The target is a MobA-like NTP transferase domain-containing protein from Gammaproteobacteria, possibly a single domain of it: MPQFFYLLIMSKEIGAVILAAGYSTRFGSSKLLAKLDNGHTVFQQTLKNISAVIPEILIVSRADIAPSLSKYSNDIIVFEQAELGMGASLSFAVKQIENWAGCLVCLGDMPFIQPETYRQIASQLNNNKIIIPTYDSKAGNPVAFGNNYFSQLKSLQGDTGGKSIINNNAESVSRITIDDPGILQDIDTPDDLSRLSK

The starting design is an 87-residue minibinder: SPPILSPESEAEVRRLTNAHMEGMSTAQLEEMLRGARGVAADFRADLAALQAAGDQSLPGHRAVRETQRQIKIMELVIELVEEKLAQ

Co-folded model of the target and the binder:
């Protein structure tokens, strides 16, 4: 194979890790499977919005809910120790990444983030950056990490997300203004679902 | 369904390919085109074999998507070389 063609086919995409292994303690049942007004589940709508614009997807889930999610995607991995927390689940997922230029850390319970928001965040990312979206001066999700941070992401434990990585790398953090309130709107209680589905 | 190739990656493939073709003779472009078509054909055969195997595991789906990405890249190269030859 000519060297030039090899260079092209070895290029890396930015991907999305979708965290879908959390426990729905305040929701009373799996919030990811709850239905929105349009008939989609919370997870289905979240995934639809991400996958419309991000070419690489990896979904981290639990053994008990993964079968219910698999009707929507073949990109699910099961983390058997999801009770350890979000940081542990994110670490597990990042260890499965083979060839990404960076990672959007996405929550499976945020169905109101628009597809264009995911595209905008990805477009700002390079291997040395951390991107934090803001709406109305408030930090939201997803946070994105260039692949230079993957070794640090792989070391996360417990319930800590990427906050320590962000704090230790403040010079590499870009806060970008996003015109999408959905970046602040996760589903945590049945009241959240009712209020935000309107 | 997800895009096979992001807009950013497509723009980079176009930029790099156009830069690589700069100053090439017609004969060099024709050799590049034959090479790109050959590589694309090899990836299409790989895709057909992967699809026939029907591996529903995560590694199986990732292999299909990666092969589709490789084909898309080489199809873009073919398009650009053909456009250059037509000038």
């Amino acid at each position: 194979m000519p060297q030039f063609f090899y260079l092209l086919i070895m290029s890396k995409e930015i991907g999305a890790v979708i965290l879908a292994a959390g426990y729905s303690t305040r929701f009373g049942s799996s919030k990811l499977l709850a239905k929105l007004d349009n008939g989609h589940t919370v997870f289905q709508q979240t995934l639809k919005n991400i996958s419309a614009v991000i070419p690489e997807i990896l979904i981290v889930s639990r053994a008990d809910i993964a079968p219910s999610l698999s009707k929507y995607s073949n990109d699910i991995i099961v983390f058997e120790q999801a009770e350890l927390g979000m940081g542990a689940s994110l670490s597990f997922a990042v260890k499965q990444i083979e060839n990404w230029a960076g990672c959007l850390v996405c929550l499976g319970d945020m169905p109101f983030i628009q597809p264009e928001t995911y595209r905008q965040i990805a477009s700002q990312l390079n291997n040395n950056k951390i991107i934090i979206p803001t709406y109305d001066s408030k930090a939201g999700n997803p946070v994105a990490f260039g692949n230079n941070y993957f070794s640090q992401l792989k070391s996360l434990q417990g319930d800590t997300g990427g906050k320590s990585i962000i704090n230790n790398n403040a010079e590499s953090v870009s806060r970008i203004t996003i015109d999408d309130p959905g970046i602040l709107q996760d589903i945590d209680t049945p009241d959240d679902l009712s209020r935000l589905s309107k | 369904s997800p895009p096979i190739l992001s807009p950013e990656s497509e723009a980079e493939v176009r930029r790099l390919t156009n830069a690589h073709m700069e100053g090439m003779s017609t004969a060099q472009l024709e050799e590049m085109l034959r090479g790109a078509r050959g590589v694309a054909a090899d990836f299409r055969a790989d895709l057909a074999a992967l699809q026939a195997a029907g591996d529903q595991s995560l590694p199986g789906h990732r292999a299909v998507r990666e092969t589709q990405r490789q084909i898309k890249i080489m199809e873009l190269v073919i398009e650009l070389v053909e456009e250059k030859l037509a000038q």

Three binder helices gather around the target's hydrophobic N-terminal stretch, at F4, F5, L8 and I9. The site continues through target S11–E13 to a more polar surface around S51–I57, N74 and D75, which faces the binder's opening loop and helix 3. All structures and binding outcomes here are computational estimates, and none has been measured. Each trial is compared with the parent sequence, the best design up to that point.

## Trial 1: V13→R

V13→R ranks about level with the parent sequence. In binder helix 1, valine only grazes target L8. Arginine rests against L8, hydrogen-bonds to the L8 and S11 backbone, and forms a salt bridge with target E13. However, binder S6 loses its hydrogen bonds to E13, which may offset the gain.

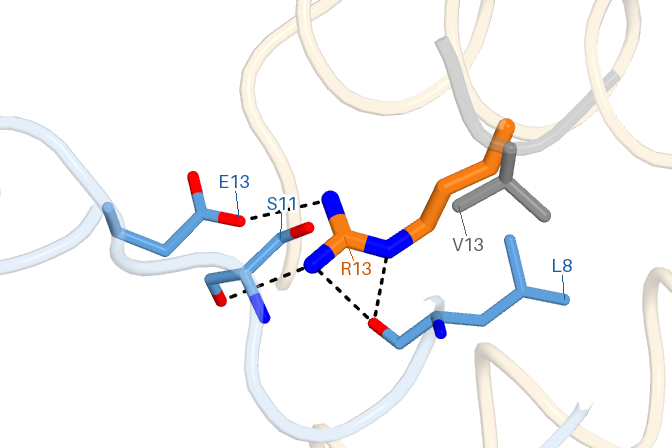
V13→R beside target L8, S11 and E13, with the old side chain gray, the new one orange and target residues blue. These views use one predicted model apiece and draw its polar contacts as dashes; the discussion ignores those that don't recur across predictions.

## Trial 2: P2→Q + R65→A

P2→Q + R65→A ranks far lower. In the binder's opening loop, glutamine keeps proline's contact with target S51 but gives up P55. In helix 3, alanine removes the salt bridge to target D75. Either loss could contribute, and the trial cannot separate them.

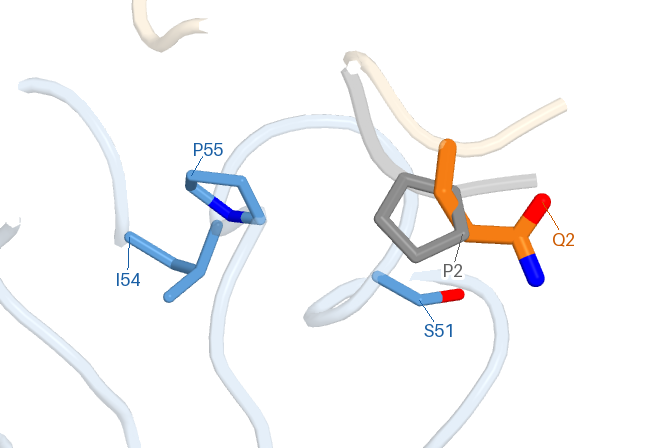
P2→Q with target S51, I54 and P55.

## Trial 3: L58→V + V77→N

L58→V + V77→N is predicted to be harmful. Both edits are in binder helix 3. V58 keeps leucine's contact with target D75 and adds I77. Binder V77 lightly brushes target F5 and L8, whereas asparagine lies against L8. A polar amide beside that hydrophobic side chain may be costly, but neither edit is tested alone.

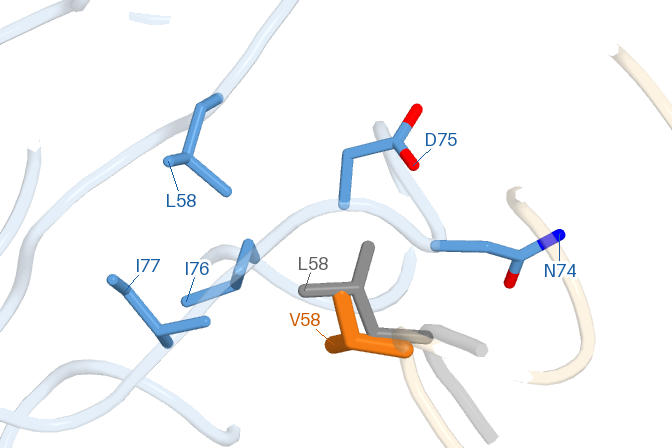
Binder L58→V with target L58, N74, D75, I76 and I77.

## Trial 4: A36→L + F43→Y

A36→L + F43→Y ranks far lower. In the parent sequence, these helix 2 residues sit against target F5 and I9, respectively. The variant cannot be placed reliably on the target. Both side chains grow, so crowding is plausible at either position.

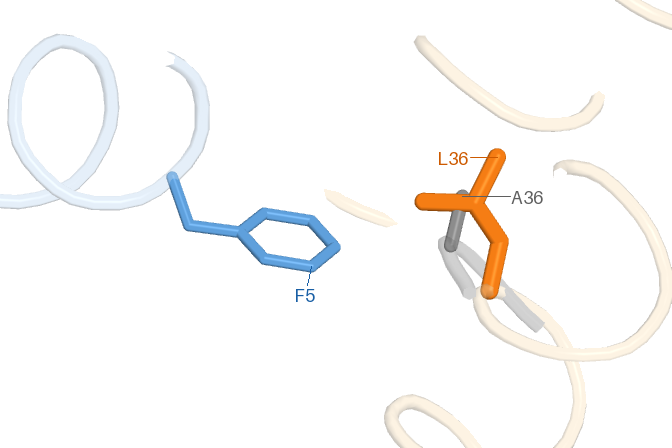
A36→L next to target F5.

## Trial 5: G35→F

G35→F leaves the ranking essentially unchanged. Glycine in binder helix 2 scarcely reaches target F5, while the new ring covers target P2 and F5. Binder L16 meanwhile loses target F4, so hydrophobic contact seems to be redistributed with little net gain.

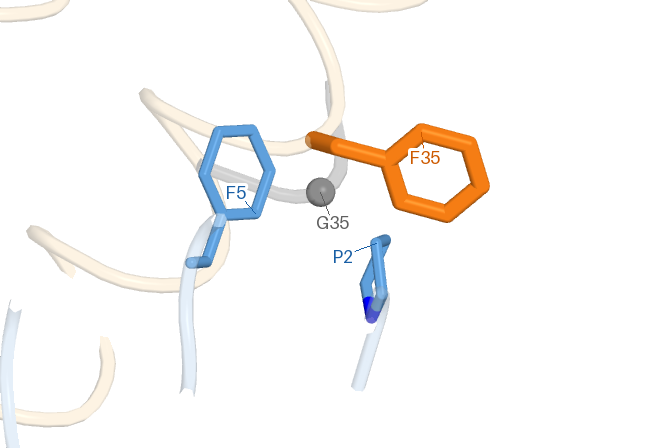
G35→F with target P2 and F5.

## Trial 6: S9→D

S9→D is predicted to be very harmful. The serine in binder helix 1 hydrogen-bonds to target E13, and with aspartate no dependable binding arrangement emerges. The likely cause is repulsion, since the edit sets one carboxylate beside another.

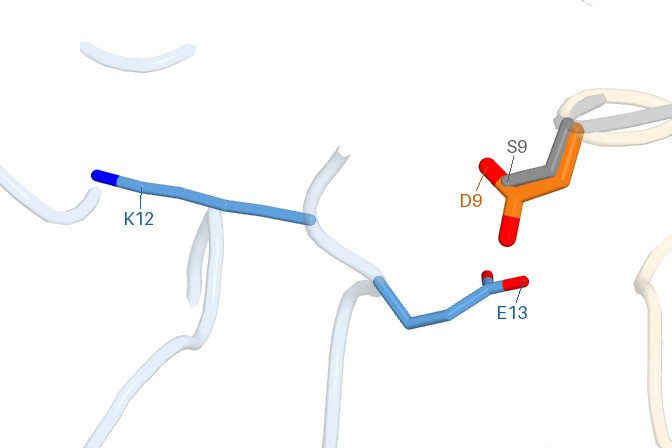
S9→D laid onto the parent sequence's pose, near target K12 and E13.

## Trial 7: H20→V

H20→V is predicted to be harmless, with no clear benefit. Histidine and valine both lean on target F4 from binder helix 1, suggesting that this contact does not require a ring. A salt bridge also appears between binder R62 and target E56, without lifting the rank.

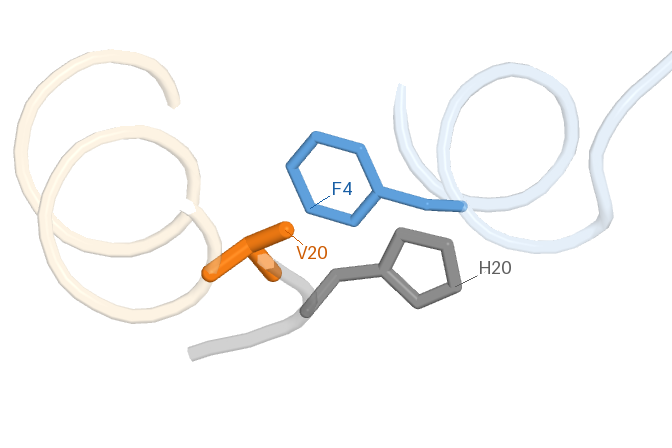
H20→V against target F4.

## Trial 8: H20→P + F43→L

H20→P + F43→L falls far lower in rank. Binder position 20 lets go of target F4, and position 43 lets go of I9. The binder shifts: its L16 moves from target F4 and L8 to L7, and its T17 leaves F4. Proline may distort helix 1, and leucine may be too small to replace the ring, but their effects are not isolated.

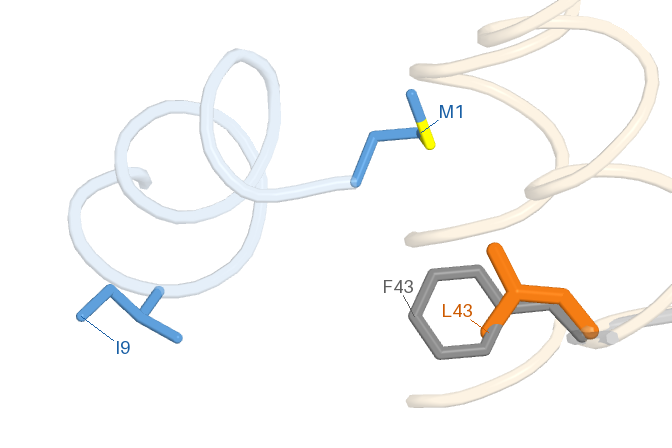
F43→L with target M1 and I9.

## Trial 9: S9→M

S9→M ranks higher and becomes the parent sequence. In binder helix 1, serine's hydrogen bond to target E13 gives way to methionine lying along S11, K12 and E13. Binder R69 also gains a hydrogen bond to the target I9 backbone. A long, uncharged side chain probably suits this loop because it covers more surface without the repulsion expected of aspartate.

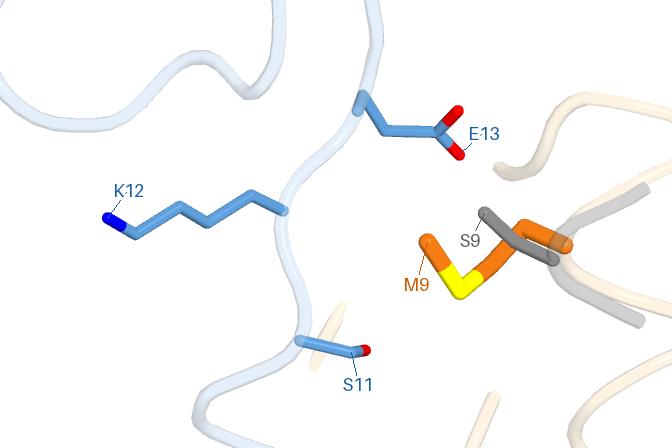
S9→M along target S11, K12 and E13.

## Trial 10: R62→E

With R62→E, the design ranks lower. Arginine in binder helix 3 donates a hydrogen bond to the backbone of target Q96. Glutamate cannot do this, and it brings a negative charge close to target E98. The lost bond and the repulsion together probably explain the drop.

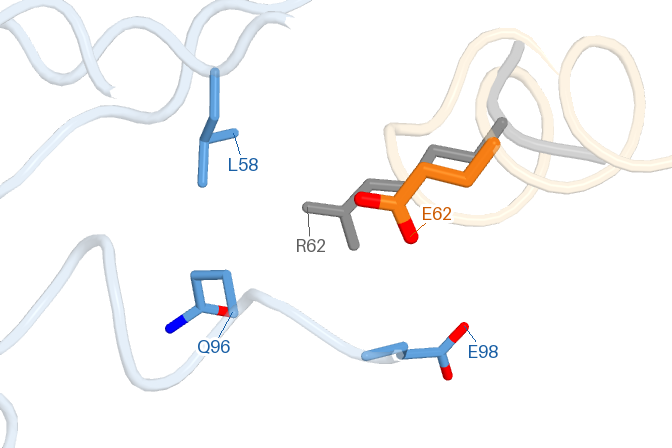
R62→E with target L58, Q96 and E98.

## Trial 11: M32→V

M32→V makes little difference to the rank. Methionine in binder helix 2 spans target F4 and F5, while the shorter valine reaches only F5. Binder L16 also loses F4, but binder V39 picks up F5, which may compensate.

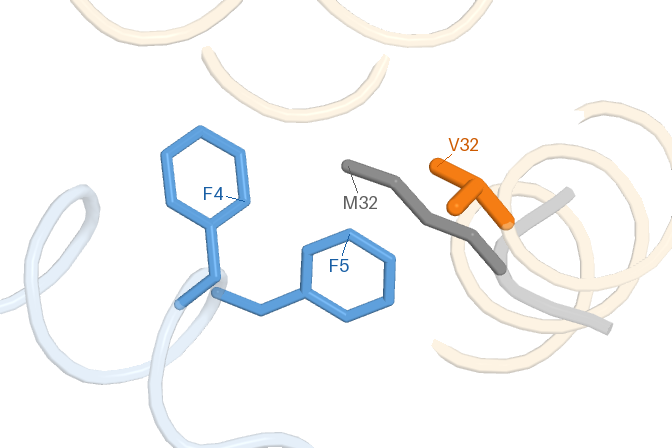
M32→V with target F4 and F5.

## Trial 12: V13→I + F43→Y

V13→I + F43→Y is predicted to be harmless. Isoleucine in binder helix 1 preserves the contact with target L8, and tyrosine in helix 2 preserves the one with I9. Since tyrosine is tolerated here, A36→L becomes the likelier cause of the drop in trial 4, although the parent sequences differ.

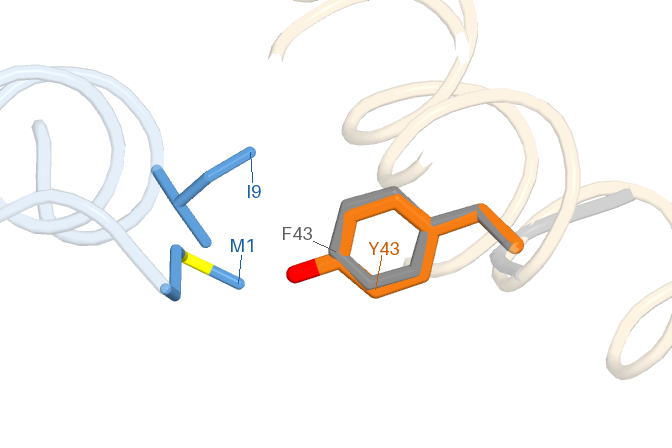
F43→Y with target M1 and I9.

## Trial 13: P2→L

P2→L ranks alongside the parent sequence. Leucine takes over proline's contact with target S51, while neighbouring binder P3 slips off target V53. The opening loop apparently does not need proline at position 2, but a larger hydrophobic side chain brings no evident advantage.

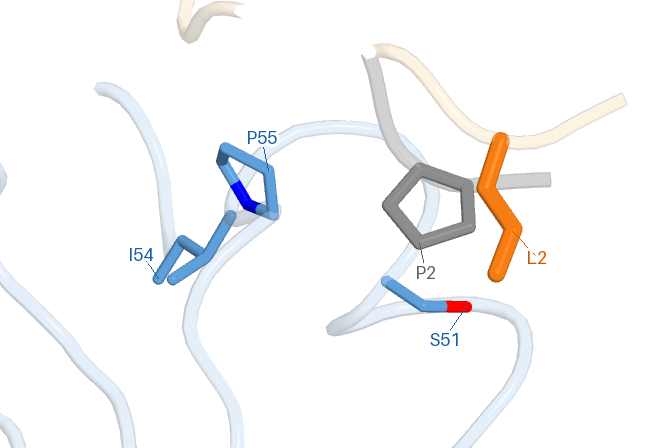
P2→L with target S51, I54 and P55.

## Trial 14: M9→D + L16→A

M9→D + L16→A ranks far lower. The edits remove binder helix 1 side chains that cover target S11–E13 and target F4 and L8, and the model finds no convincing placement. Aspartate alone has a similar effect in trial 6, so it could account for this result. The cost of L16→A remains unknown.

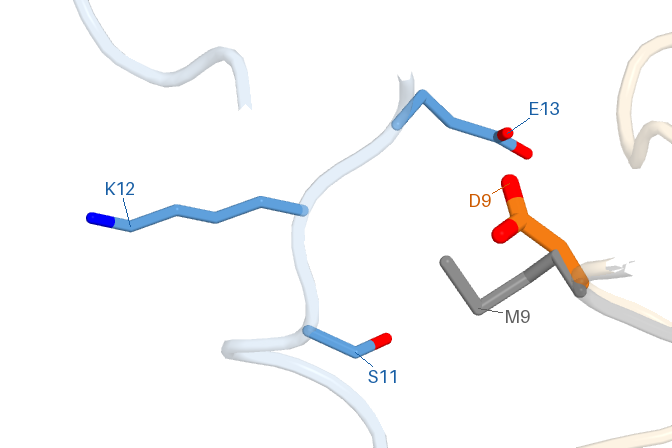
M9→D laid onto the parent sequence's pose, beside target S11, K12 and E13.

## Trial 15: P2→R + L5→M

P2→R + L5→M is predicted to be helpful and is carried forward. From the opening loop, arginine keeps the contact with target S51, reaches I57, hydrogen-bonds to the P55 backbone and forms a salt bridge with D75. Binder L5 only skims target E13, and methionine just skims E13 and P55. Binder H61 also gains a hydrogen bond to target N74. The contacts point to arginine as the main contributor, but it is not tested alone.

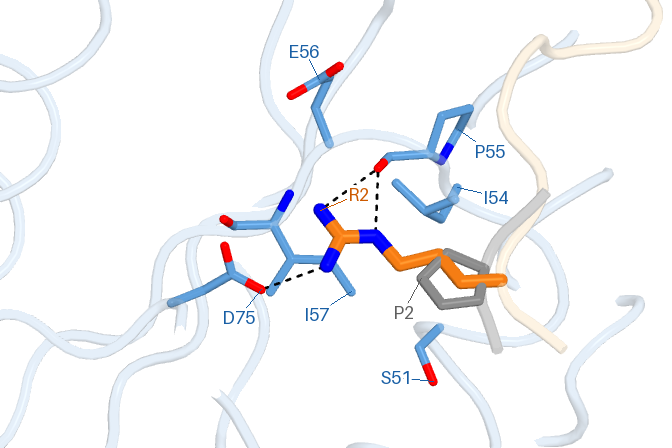
P2→R with target S51, I54, P55, E56, I57 and D75.

## The final design

The best design carries P2→R + L5→M + S9→M. It ranks far higher than the start, and its interface is predicted with confidence.

Its sequence is: SRPIMSPEMEAEVRRLTNAHMEGMSTAQLEEMLRGARGVAADFRADLAALQAAGDQSLPGHRAVRETQRQIKIMELVIELVEEKLAQ

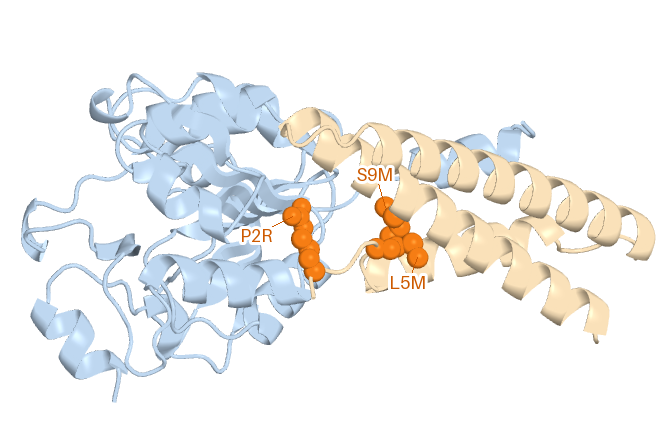
The final complex, with the target pale blue, the binder pale orange and the changed side chains as orange spheres.

## What the target wants

The predictions favor a largely hydrophobic surface around target F4, F5, L8 and I9, supplied by binder V13, L16, T17, H20, M32, A36, V39, F43, I73 and M74. Valine is tolerated at binder positions 20 and 32. Paired edits suggest, less firmly, keeping position 36 small, 43 aromatic and 77 nonpolar, and avoiding proline at 20.

Along target S11–E13, the predictions favor a long, uncharged methionine at binder position 9, with binder S6 hydrogen-bonding to E13 and binder R69 to the I9 and S11 backbone.

On the polar side, they favor arginine at binder position 62 and probably at 2, where it reaches target D75. Binder R65, which ends up hydrogen-bonded to the target P55 backbone, may also be worth keeping. The clearest thing to avoid is an acidic side chain at binder position 9 or 62, facing target E13 or E98.